# Side-chain replacements in a minibinder against a MaoC-like protein

The target is a bacterial MaoC-like domain-containing protein, possibly represented here by a single domain. Its site combines a helical surface with an adjoining strand, and the binder is a 92-residue miniprotein.

Target sequence: MQAQLKPSSKHVDFDTIMKYAAVTNDYNPIHVDKEFAARSPMGGIIAHGTMSVALIWQALRNTLGLEALNRVHLEIRFVQPVRIDDDVTGGGELRAASSPPVYDVWVRNAKGQTVIAGTAMVKAEGKAV

Starting binder: MRLYGIEERRRGGRPVVEAFVRDRDTGEELVLFRDDYEAFRARLPALLRSDDPALREAALEFLDAFPVRFPFGDEEALRELLAAAEEARARQ

Co-folded model of the target and the binder:
């Protein structure tokens, strides 16, 4: 019964984004072409959205264990992009008296801005890790 | 708030893997990731076994976005992926 998720953090630089492009085979110029990204409405390179989602799953895994992730129903909203040289942290907090258990989950940058906001409902086939 | 999902889908008659967020009320989706299914299932185990530790780490982090919900219909491919992930974690 964990009130707060054990956080997961990442420093994002351009090399990290380029490695992620190779993993995803997603070379959209908004992620990999600095000149294109600078001219875009984003004003610069942004990281892949799945990189940020992974921080939430890592926090859930750190706290509840791998098997519990099969019982998670995740709903999210993207609020802000992740940029080069951002430090981002995924975390969450258990809603009091929720049944089934619901975590309010987030990804936030070092400035305290929200990158992702959401909820993780955990079906109670037993105790959270 | 939008439901996060990952599914095997068909696009133009070919199997793809997609991760998305879907508005439950309108059905509108933002696709976060799409790839050809066969290419994707071959690539990920190879990256998890890469001699480049940064690529192994990035592959493990990507896999965390798609834990046991990963859309593998082929039991052998899933077993290979999980074995590669365990090997990569052990090499940390």
């Amino acid at each position: 019964m964990q009130a707060q998720l054990k956080p997961s953090s990442k420093h994002v630089d351009f090399d990290t984004i380029m490695k992620y492009a190779a993993v995803t085979n997603d070379y959209n110029p908004i992620h990999v072409d600095k000149e294109f990204a600078a001219r875009s409405p984003m004003g610069g390179i942004i990281a892949h959205g799945t990189m940020s989602v992974a921080l939430i799953w890592q926090a859930l895994r750190n706290t509840l264990g791998l098997e519990a992730l099969n019982r998670v129903h995740l709903e999210i909203r993207f609020v802000q992009p992740v940029r080069i040289d951002d430090d981002v942290t995924g975390g969450g907090e258990l809603r009091a008296a929720s049944s089934p258990p619901v975590y309010d989950v987030w990804v936030r940058n070092a400035k305290g801005q929200t990158v992702i906001a959401g909820t993780a409902m955990v079906k109670a086939e037993g105790k959270a890790v | 708030m939008r439901l996060y999902g990952i599914e095997e889908r068909r696009r133009g008659g070919r199997p793809v893997v997609e991760a998305f967020v879907r508005d439950r009320d309108t059905g509108e989706e933002l696709v976060l990731f799409r790839d050809d299914y066969e290419a994707f299932r071959a690539r990920l185990p190879a990256l998890l076994r890469s001699d480049d530790p940064a690529l192994r780490e990035a592959a493990l982090e990507f896999l965390d976005a798609f834990p046991v919900r990963f859309p593998f219909g082929d039991e052998e491919a899933l077993r290979e992926l999980l074995a590669a992930a365990e090997e990569a974690r052990a090499r940390q």

All structures and binding outcomes below are computed predictions, not measurements. Each candidate carries replacements in the binder and is compared with the incumbent, the best design so far.

## 1. p.Asp35Val/p.Leu47Met/p.Ala54Val/p.Leu55Arg

Binder Asp35 grazes target Thr24 and Asn25, Leu47 packs against target Val23, and Ala54 and Leu55 rest on target Lys19. On this prediction, the replacements would make binding much weaker. No reliable pose emerges. Arginine beside the target lysine may be repelled, although no replacement is tested separately.

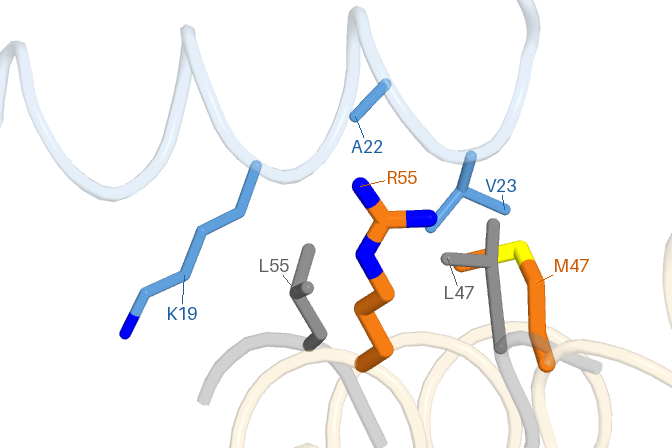
Binder p.Leu47Met/p.Leu55Arg near target Lys19, Ala22 and Val23, with old side chains gray, new ones orange and target residues blue. Dashes in these pictures mark polar contacts in a single prediction; a bond that most other predictions lack is treated as absent in the text.

## 2. p.Phe33Leu/p.Asp64Phe

Binder Phe33 contacts target Thr24, while Asp64 hydrogen-bonds to target Gln58 and forms a salt bridge with target Arg61. The pair is predicted to destabilize the complex severely. The binder's placement becomes uncertain. Phenylalanine can supply neither polar interaction, a plausible contribution to the loss.

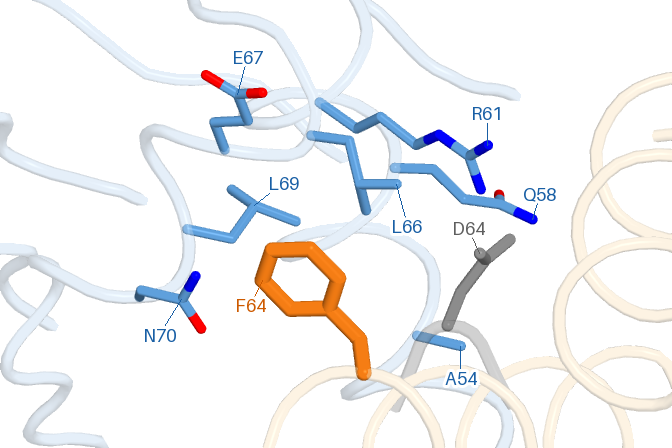
Binder p.Asp64Phe, superposed on the earlier pose, near target Gln58 and Arg61.

## 3. p.Asp35Thr/p.Leu55Gln/p.Ala58Tyr/p.Ala65Val

Binder Asp35 brushes target Thr24 and Asn25. In the second helix, Leu55 and Ala58 meet target Lys19, and Ala65 meets target Ala54. The computed outcome is a large loss of binding. No convincing arrangement is found, perhaps because larger side chains at the two alanines crowd the helix away.

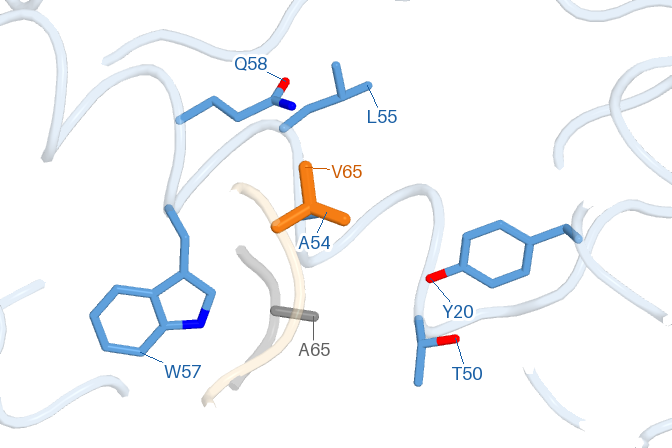
Binder p.Ala65Val, superposed on the earlier pose, near target Ala54, Trp57 and Gln58.

## 4. p.Met1Leu/p.Phe33Met/p.Arg43His/p.Leu44Phe

Binder Met1 lies across target Glu75, Ile76, Arg77, Ala117 and Gly118, and Phe33 contacts target Thr24. Arg43 hydrogen-bonds to the backbone of target Val23, a residue Leu44 only skims. Predicted binding would be far weaker with this set. The pose is unresolved; histidine may be too short to maintain arginine's bond, among other possible causes.

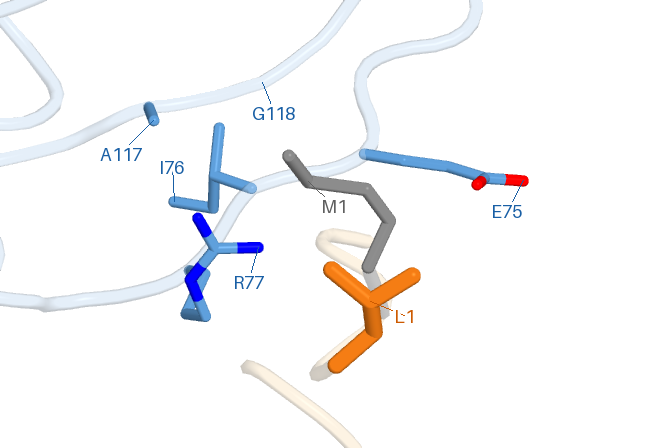
Binder p.Met1Leu beside target Glu75, Ile76, Arg77, Ala117 and Gly118.

## 5. p.Tyr4Met/p.Leu44Lys

Binder Tyr4, in the first strand, packs against target Val53, Trp57, Leu74 and Ile76 and shares a backbone hydrogen bond with that leucine. Binder Leu44 skims target Val23. The modelled complex is strongly destabilized. Lys44 gains packing and a hydrogen bond to the backbone of target Val23, but Met4 holds no persistent contact, and Met1 leaves target Ala117 and Gly118. An aromatic ring probably helps seat this strand.

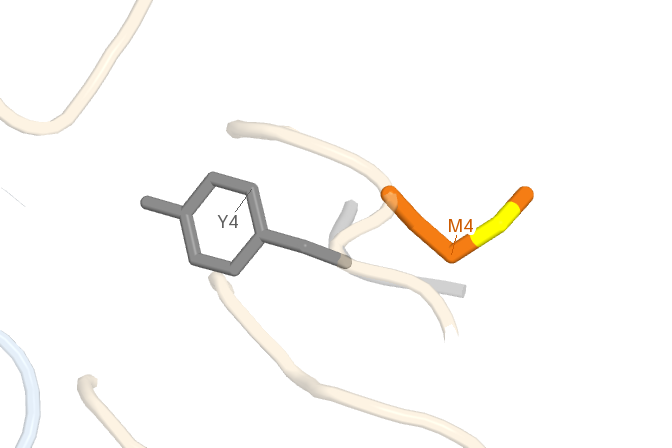
Binder p.Tyr4Met, with the old binder superposed on the new pose and no target residue near enough to draw.

## 6. p.Met1Gln/p.Phe62His

Binder Met1 covers the target strand around Ile76, and Phe62 packs against target Tyr20, Val23 and Thr24. The result is a steep loss of predicted binding. No dependable pose remains. Both replacements put polar groups where nonpolar ones packed, which may make burial costly.

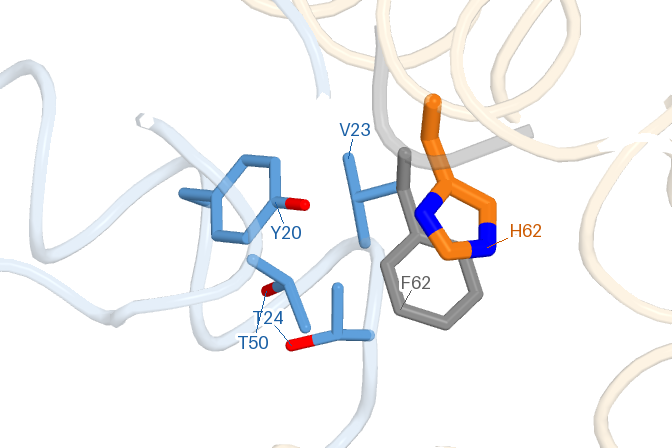
Binder p.Phe62His beside target Tyr20, Val23, Thr24 and Thr50.

## 7. p.Tyr4Phe

Binder Tyr4 occupies the hydrophobic patch of target Val53, Trp57, Leu74 and Ile76. On this prediction, removing its hydroxyl would make binding stronger, and the candidate becomes the incumbent.

Phe4 keeps the backbone bond and the packing, except against target Ile76, a contact that returns in later models. Binder Asp64 trades its hydrogen bond to target Gln58 for a backbone-mediated one with target Arg61, Ala65 reaches target Gln58, and Phe66 reaches target Ala54. The patch probably prefers a ring with no hydroxyl to bury.

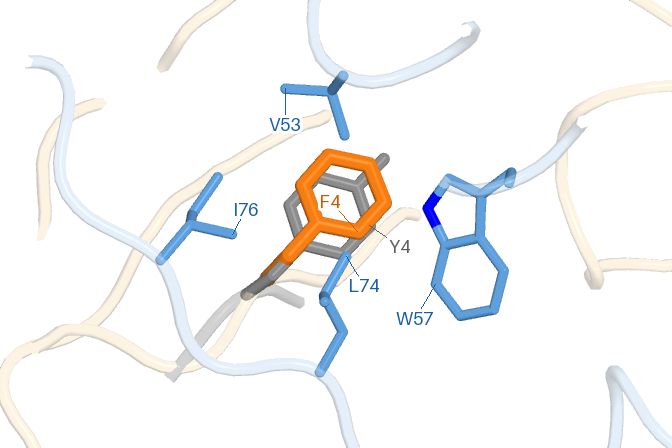
Binder p.Tyr4Phe among target Val53, Trp57, Leu74 and Ile76.

## 8. p.Leu32Gln

Binder Leu32, in the third strand, contacts target Thr50 and Phe78. This single replacement is predicted to destabilize the complex greatly. The binder no longer docks convincingly. Glutamine is similar in size, so its polar amide probably suits this surface poorly.

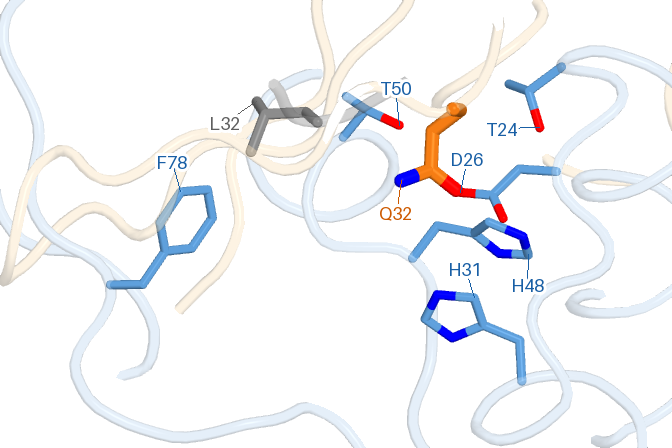
Binder p.Leu32Gln, superposed on the earlier pose, near target Thr50 and Phe78.

## 9. p.Leu44Phe/p.Glu57Arg

Binder Leu44 grazes target Val23, and Glu57 has no lasting target contact. The expected outcome is a large loss of binding. Phe44 packs against target Val23, Arg57 stays clear, and binder Pro67 loses target Leu69. These modest shifts do not explain the drop.

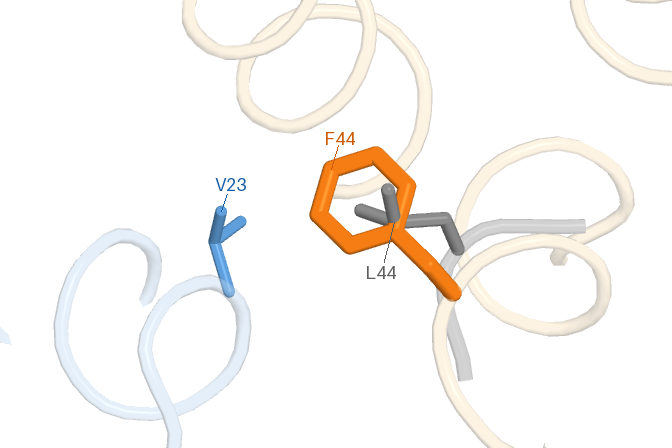
Binder p.Leu44Phe beside target Val23.

## 10. p.Leu55Arg/p.Phe62Gly/p.Asp64Glu/p.Ala65Thr

Along the second helix, binder Leu55 meets target Lys19, Phe62 covers target Tyr20, Val23 and Thr24, Asp64 pairs with target Arg61, and Ala65 touches target Ala54 and Gln58. Modelled binding would be much weaker. No credible pose survives. Glycine removes a large packing surface and may also loosen the helix.

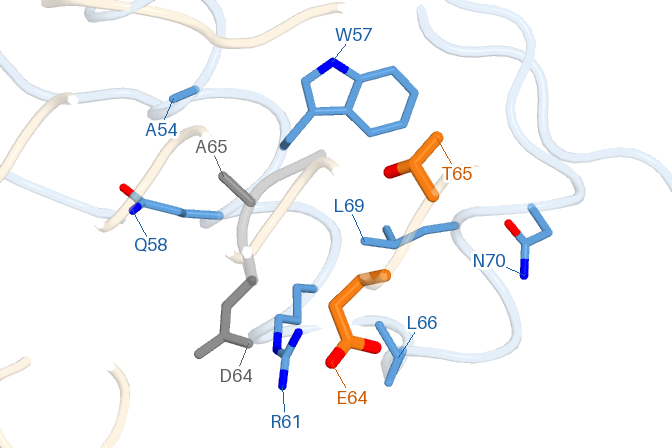
Binder p.Asp64Glu/p.Ala65Thr, superposed on the earlier pose, near target Ala54, Gln58 and Arg61.

## 11. p.Ala59Phe/p.Glu61Asp/p.Phe62Leu/p.Ala65Gly

Binder Ala59 skims target Val23, Glu61 forms a salt bridge with target Lys10, and Phe62 and Ala65 pack against the target helices. The set sharply destabilizes the predicted complex. Placement is unreliable, possibly because three shortened side chains lose their reach.

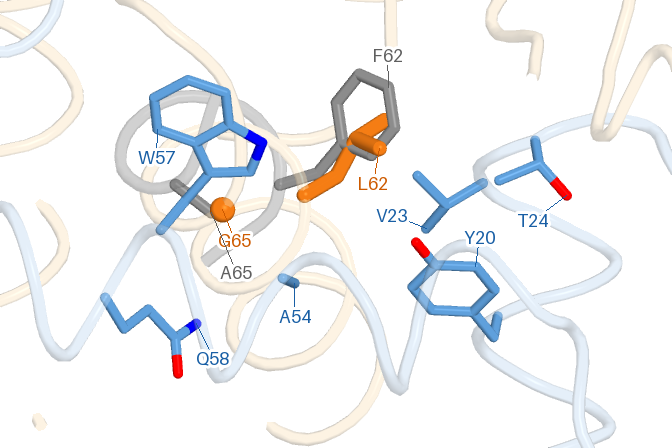
Binder p.Phe62Leu/p.Ala65Gly near target Tyr20, Val23, Thr24 and Ala54.

## 12. p.Phe4Tyr/p.Arg24Leu/p.Phe33Met/p.Asp52Glu

Binder Phe4 fills the patch at target Trp57, and Phe33 touches target Thr24 and Thr50. Arg24 and Asp52 form salt bridges with target Glu75 and Lys19, respectively. The outcome is a major loss of computed binding. No trustworthy pose is obtained. Since the starting design docks with Tyr4, the other replacements probably contribute, perhaps through the lost arginine bridge.

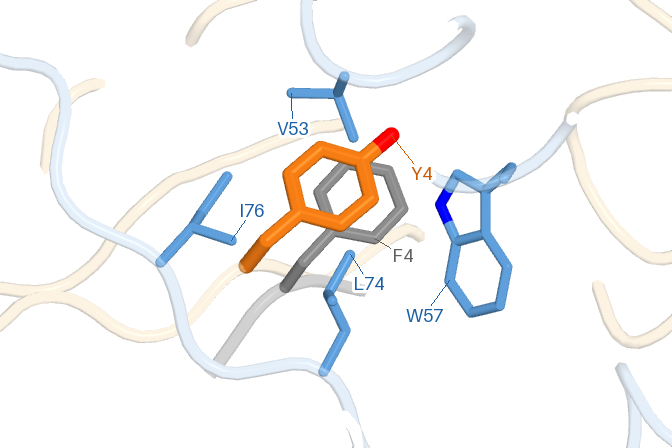
Binder p.Phe4Tyr among target Val53, Trp57, Leu74 and Ile76.

## 13. p.Met1Ile/p.Leu3Glu/p.Phe62Leu/p.Ala65Leu

Binder Met1 spans the target strand around Ile76, and Leu3 touches target His73. Phe62 covers target Tyr20, Val23 and Thr24, and Ala65 meets target Ala54 and Gln58. On this prediction, binding would be far weaker. Glu3 retains its contact and Leu65 reaches target Thr50, Val53 and Ala54, but Ile1 only grazes the strand and Leu62 loses target Tyr20. Thinner packing at these two positions may outweigh the additions.

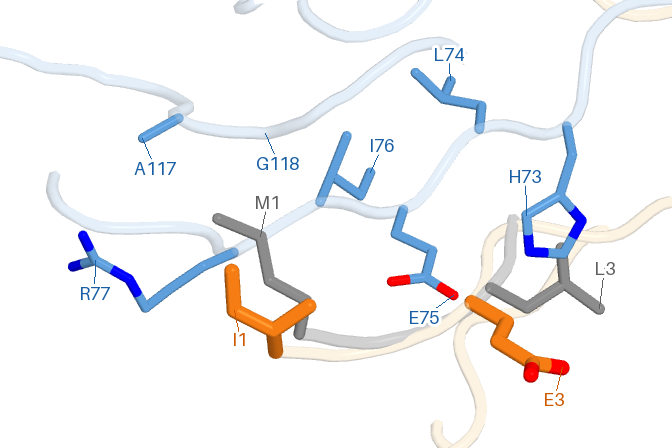
Binder p.Met1Ile/p.Leu3Glu along target His73 to Arg77.

## 14. p.Pro45Leu/p.Val68Phe

Binder Pro45 and Val68, in the first and second helices, have no persistent target contact in the incumbent. The pair stabilizes the predicted complex and is carried forward. Neither new residue engages the target steadily, and binder Asp35 loses its contacts with target Asn25, so the interface offers no explanation. Removing a proline might steady the first helix.

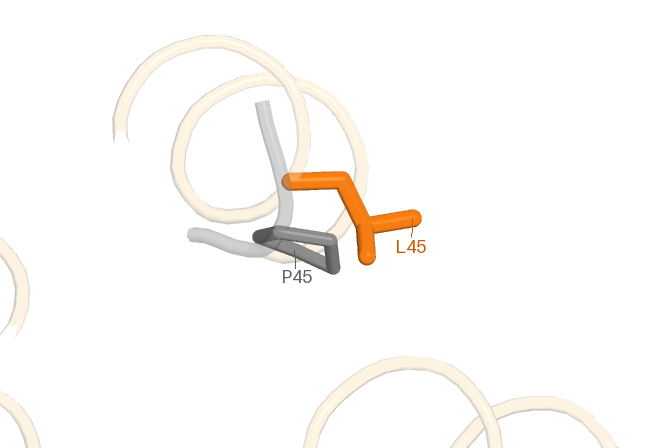
Binder p.Pro45Leu, with no target residue near enough to draw.

## 15. p.Phe4Trp/p.Asp35Phe/p.Phe62Tyr/p.Pro67Ser

Binder Phe4 and Phe62 occupy the patches around target Trp57 and Val23, respectively. Asp35 brushes target Thr24 and Asn25, and Pro67 contacts target Trp57 and Leu69. The predicted outcome is a large loss of binding. Trp4 and Tyr62 keep their partners, Phe35 grazes target Thr24, and Ser67 disengages. Binder Leu32 and Phe66 both lose target Thr50, suggesting that the larger rings may shift the fit.

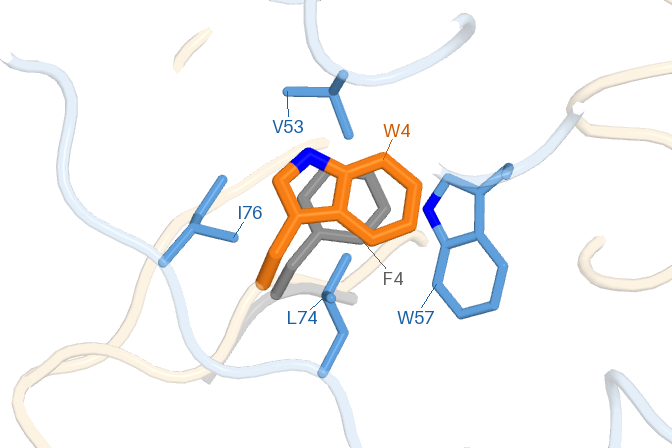
Binder p.Phe4Trp among target Val53, Trp57, Leu74 and Ile76.

## 16. p.Tyr37Glu/p.Glu57Arg/p.Pro67Gly/p.Arg79Glu

Of these helical binder residues, only Pro67 steadily contacts the target, at Trp57 and Leu69. The replacements would make predicted binding stronger, and all four enter the incumbent.

None of the new residues holds a target contact. However, binder Ala58 packs against target Lys19, Phe68 reaches target Leu69, and Arg69 hydrogen-bonds to the backbone of target Val72. Glycine may let its neighbors settle, although no replacement is isolated. The gain also suggests that neither Arg57 in candidate 9 nor the loss of Pro67 in candidate 15 is harmful in every context.

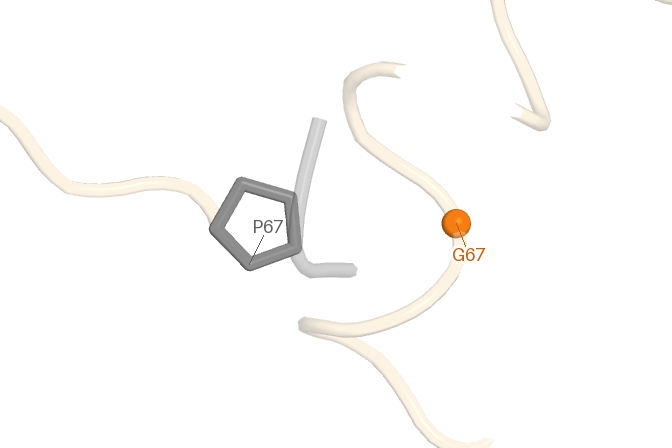
Binder p.Pro67Gly, with the old binder superposed on the new pose and no target residue near enough to draw.

## 17. p.Val21Ile/p.Leu32Phe

Binder Val21, in the second strand, contacts target Ile76, and Leu32 contacts target Thr50 and Phe78. The pair destabilizes the modelled complex, and the incumbent stands. Ile21 adds target Phe78 while Phe32 loses it, so the enlarged side chains may compete for space.

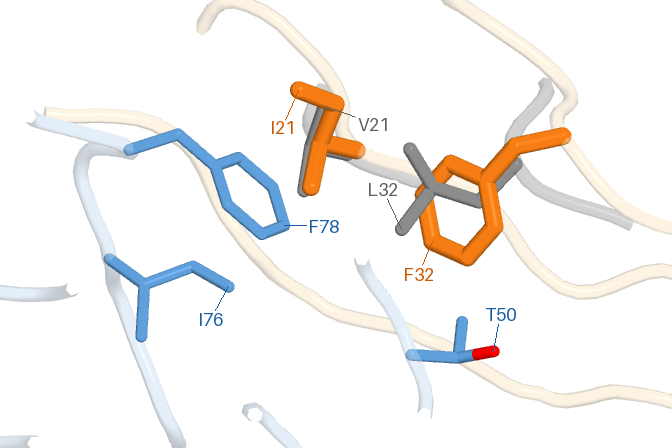
Binder p.Val21Ile/p.Leu32Phe beside target Thr50, Ile76 and Phe78.

## What the target favors

The best design is candidate 16, which carries p.Tyr4Phe/p.Tyr37Glu/p.Pro45Leu/p.Glu57Arg/p.Pro67Gly/p.Val68Phe/p.Arg79Glu. Its interface is modelled with confidence, and its predicted binding is far stronger than that of the starting design.

Final binder: MRLFGIEERRRGGRPVVEAFVRDRDTGEELVLFRDDEEAFRARLLALLRSDDPALRRAALEFLDAFGFRFPFGDEEALEELLAAAEEARARQ

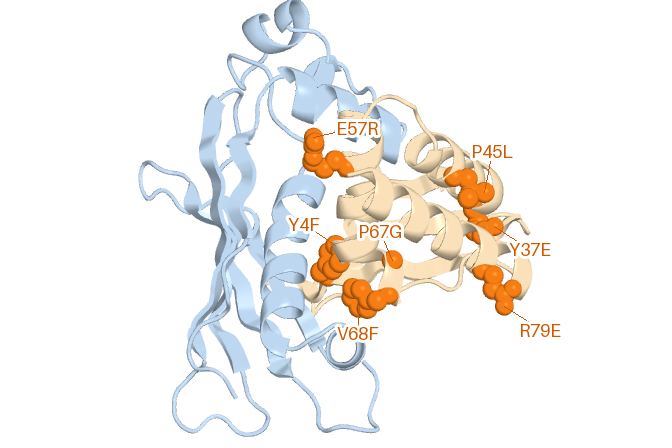
The final complex, with the target pale blue, the binder pale orange and side chains differing from the start as orange spheres.

The predictions favor a binder strand whose residues 2 and 4 pair with the backbone of target Ile76 and Leu74. Single replacements support phenylalanine over tyrosine at binder position 4, against target Val53 and Trp57, and leucine over glutamine at position 32, against target Thr50 and Phe78.

Evidence from combined replacements is less direct. It favors keeping binder Met1 on the target strand, Phe33 and Phe62 around target Thr24, Arg43 near the backbone of target Val23, and a small Ala65 against target Ala54. Binder Phe66, Phe68 and Arg69 gather around target Trp57. Binder Arg24, Asp52, Glu61 and Asp64 complement target Glu75, Lys19, Lys10 and Arg61, respectively.

The predictions disfavor polar groups in the nonpolar patches, added bulk at closely fitted positions and removal of salt bridges. Combined changes fare best at positions that make little direct contact, leaving the main packing residues intact.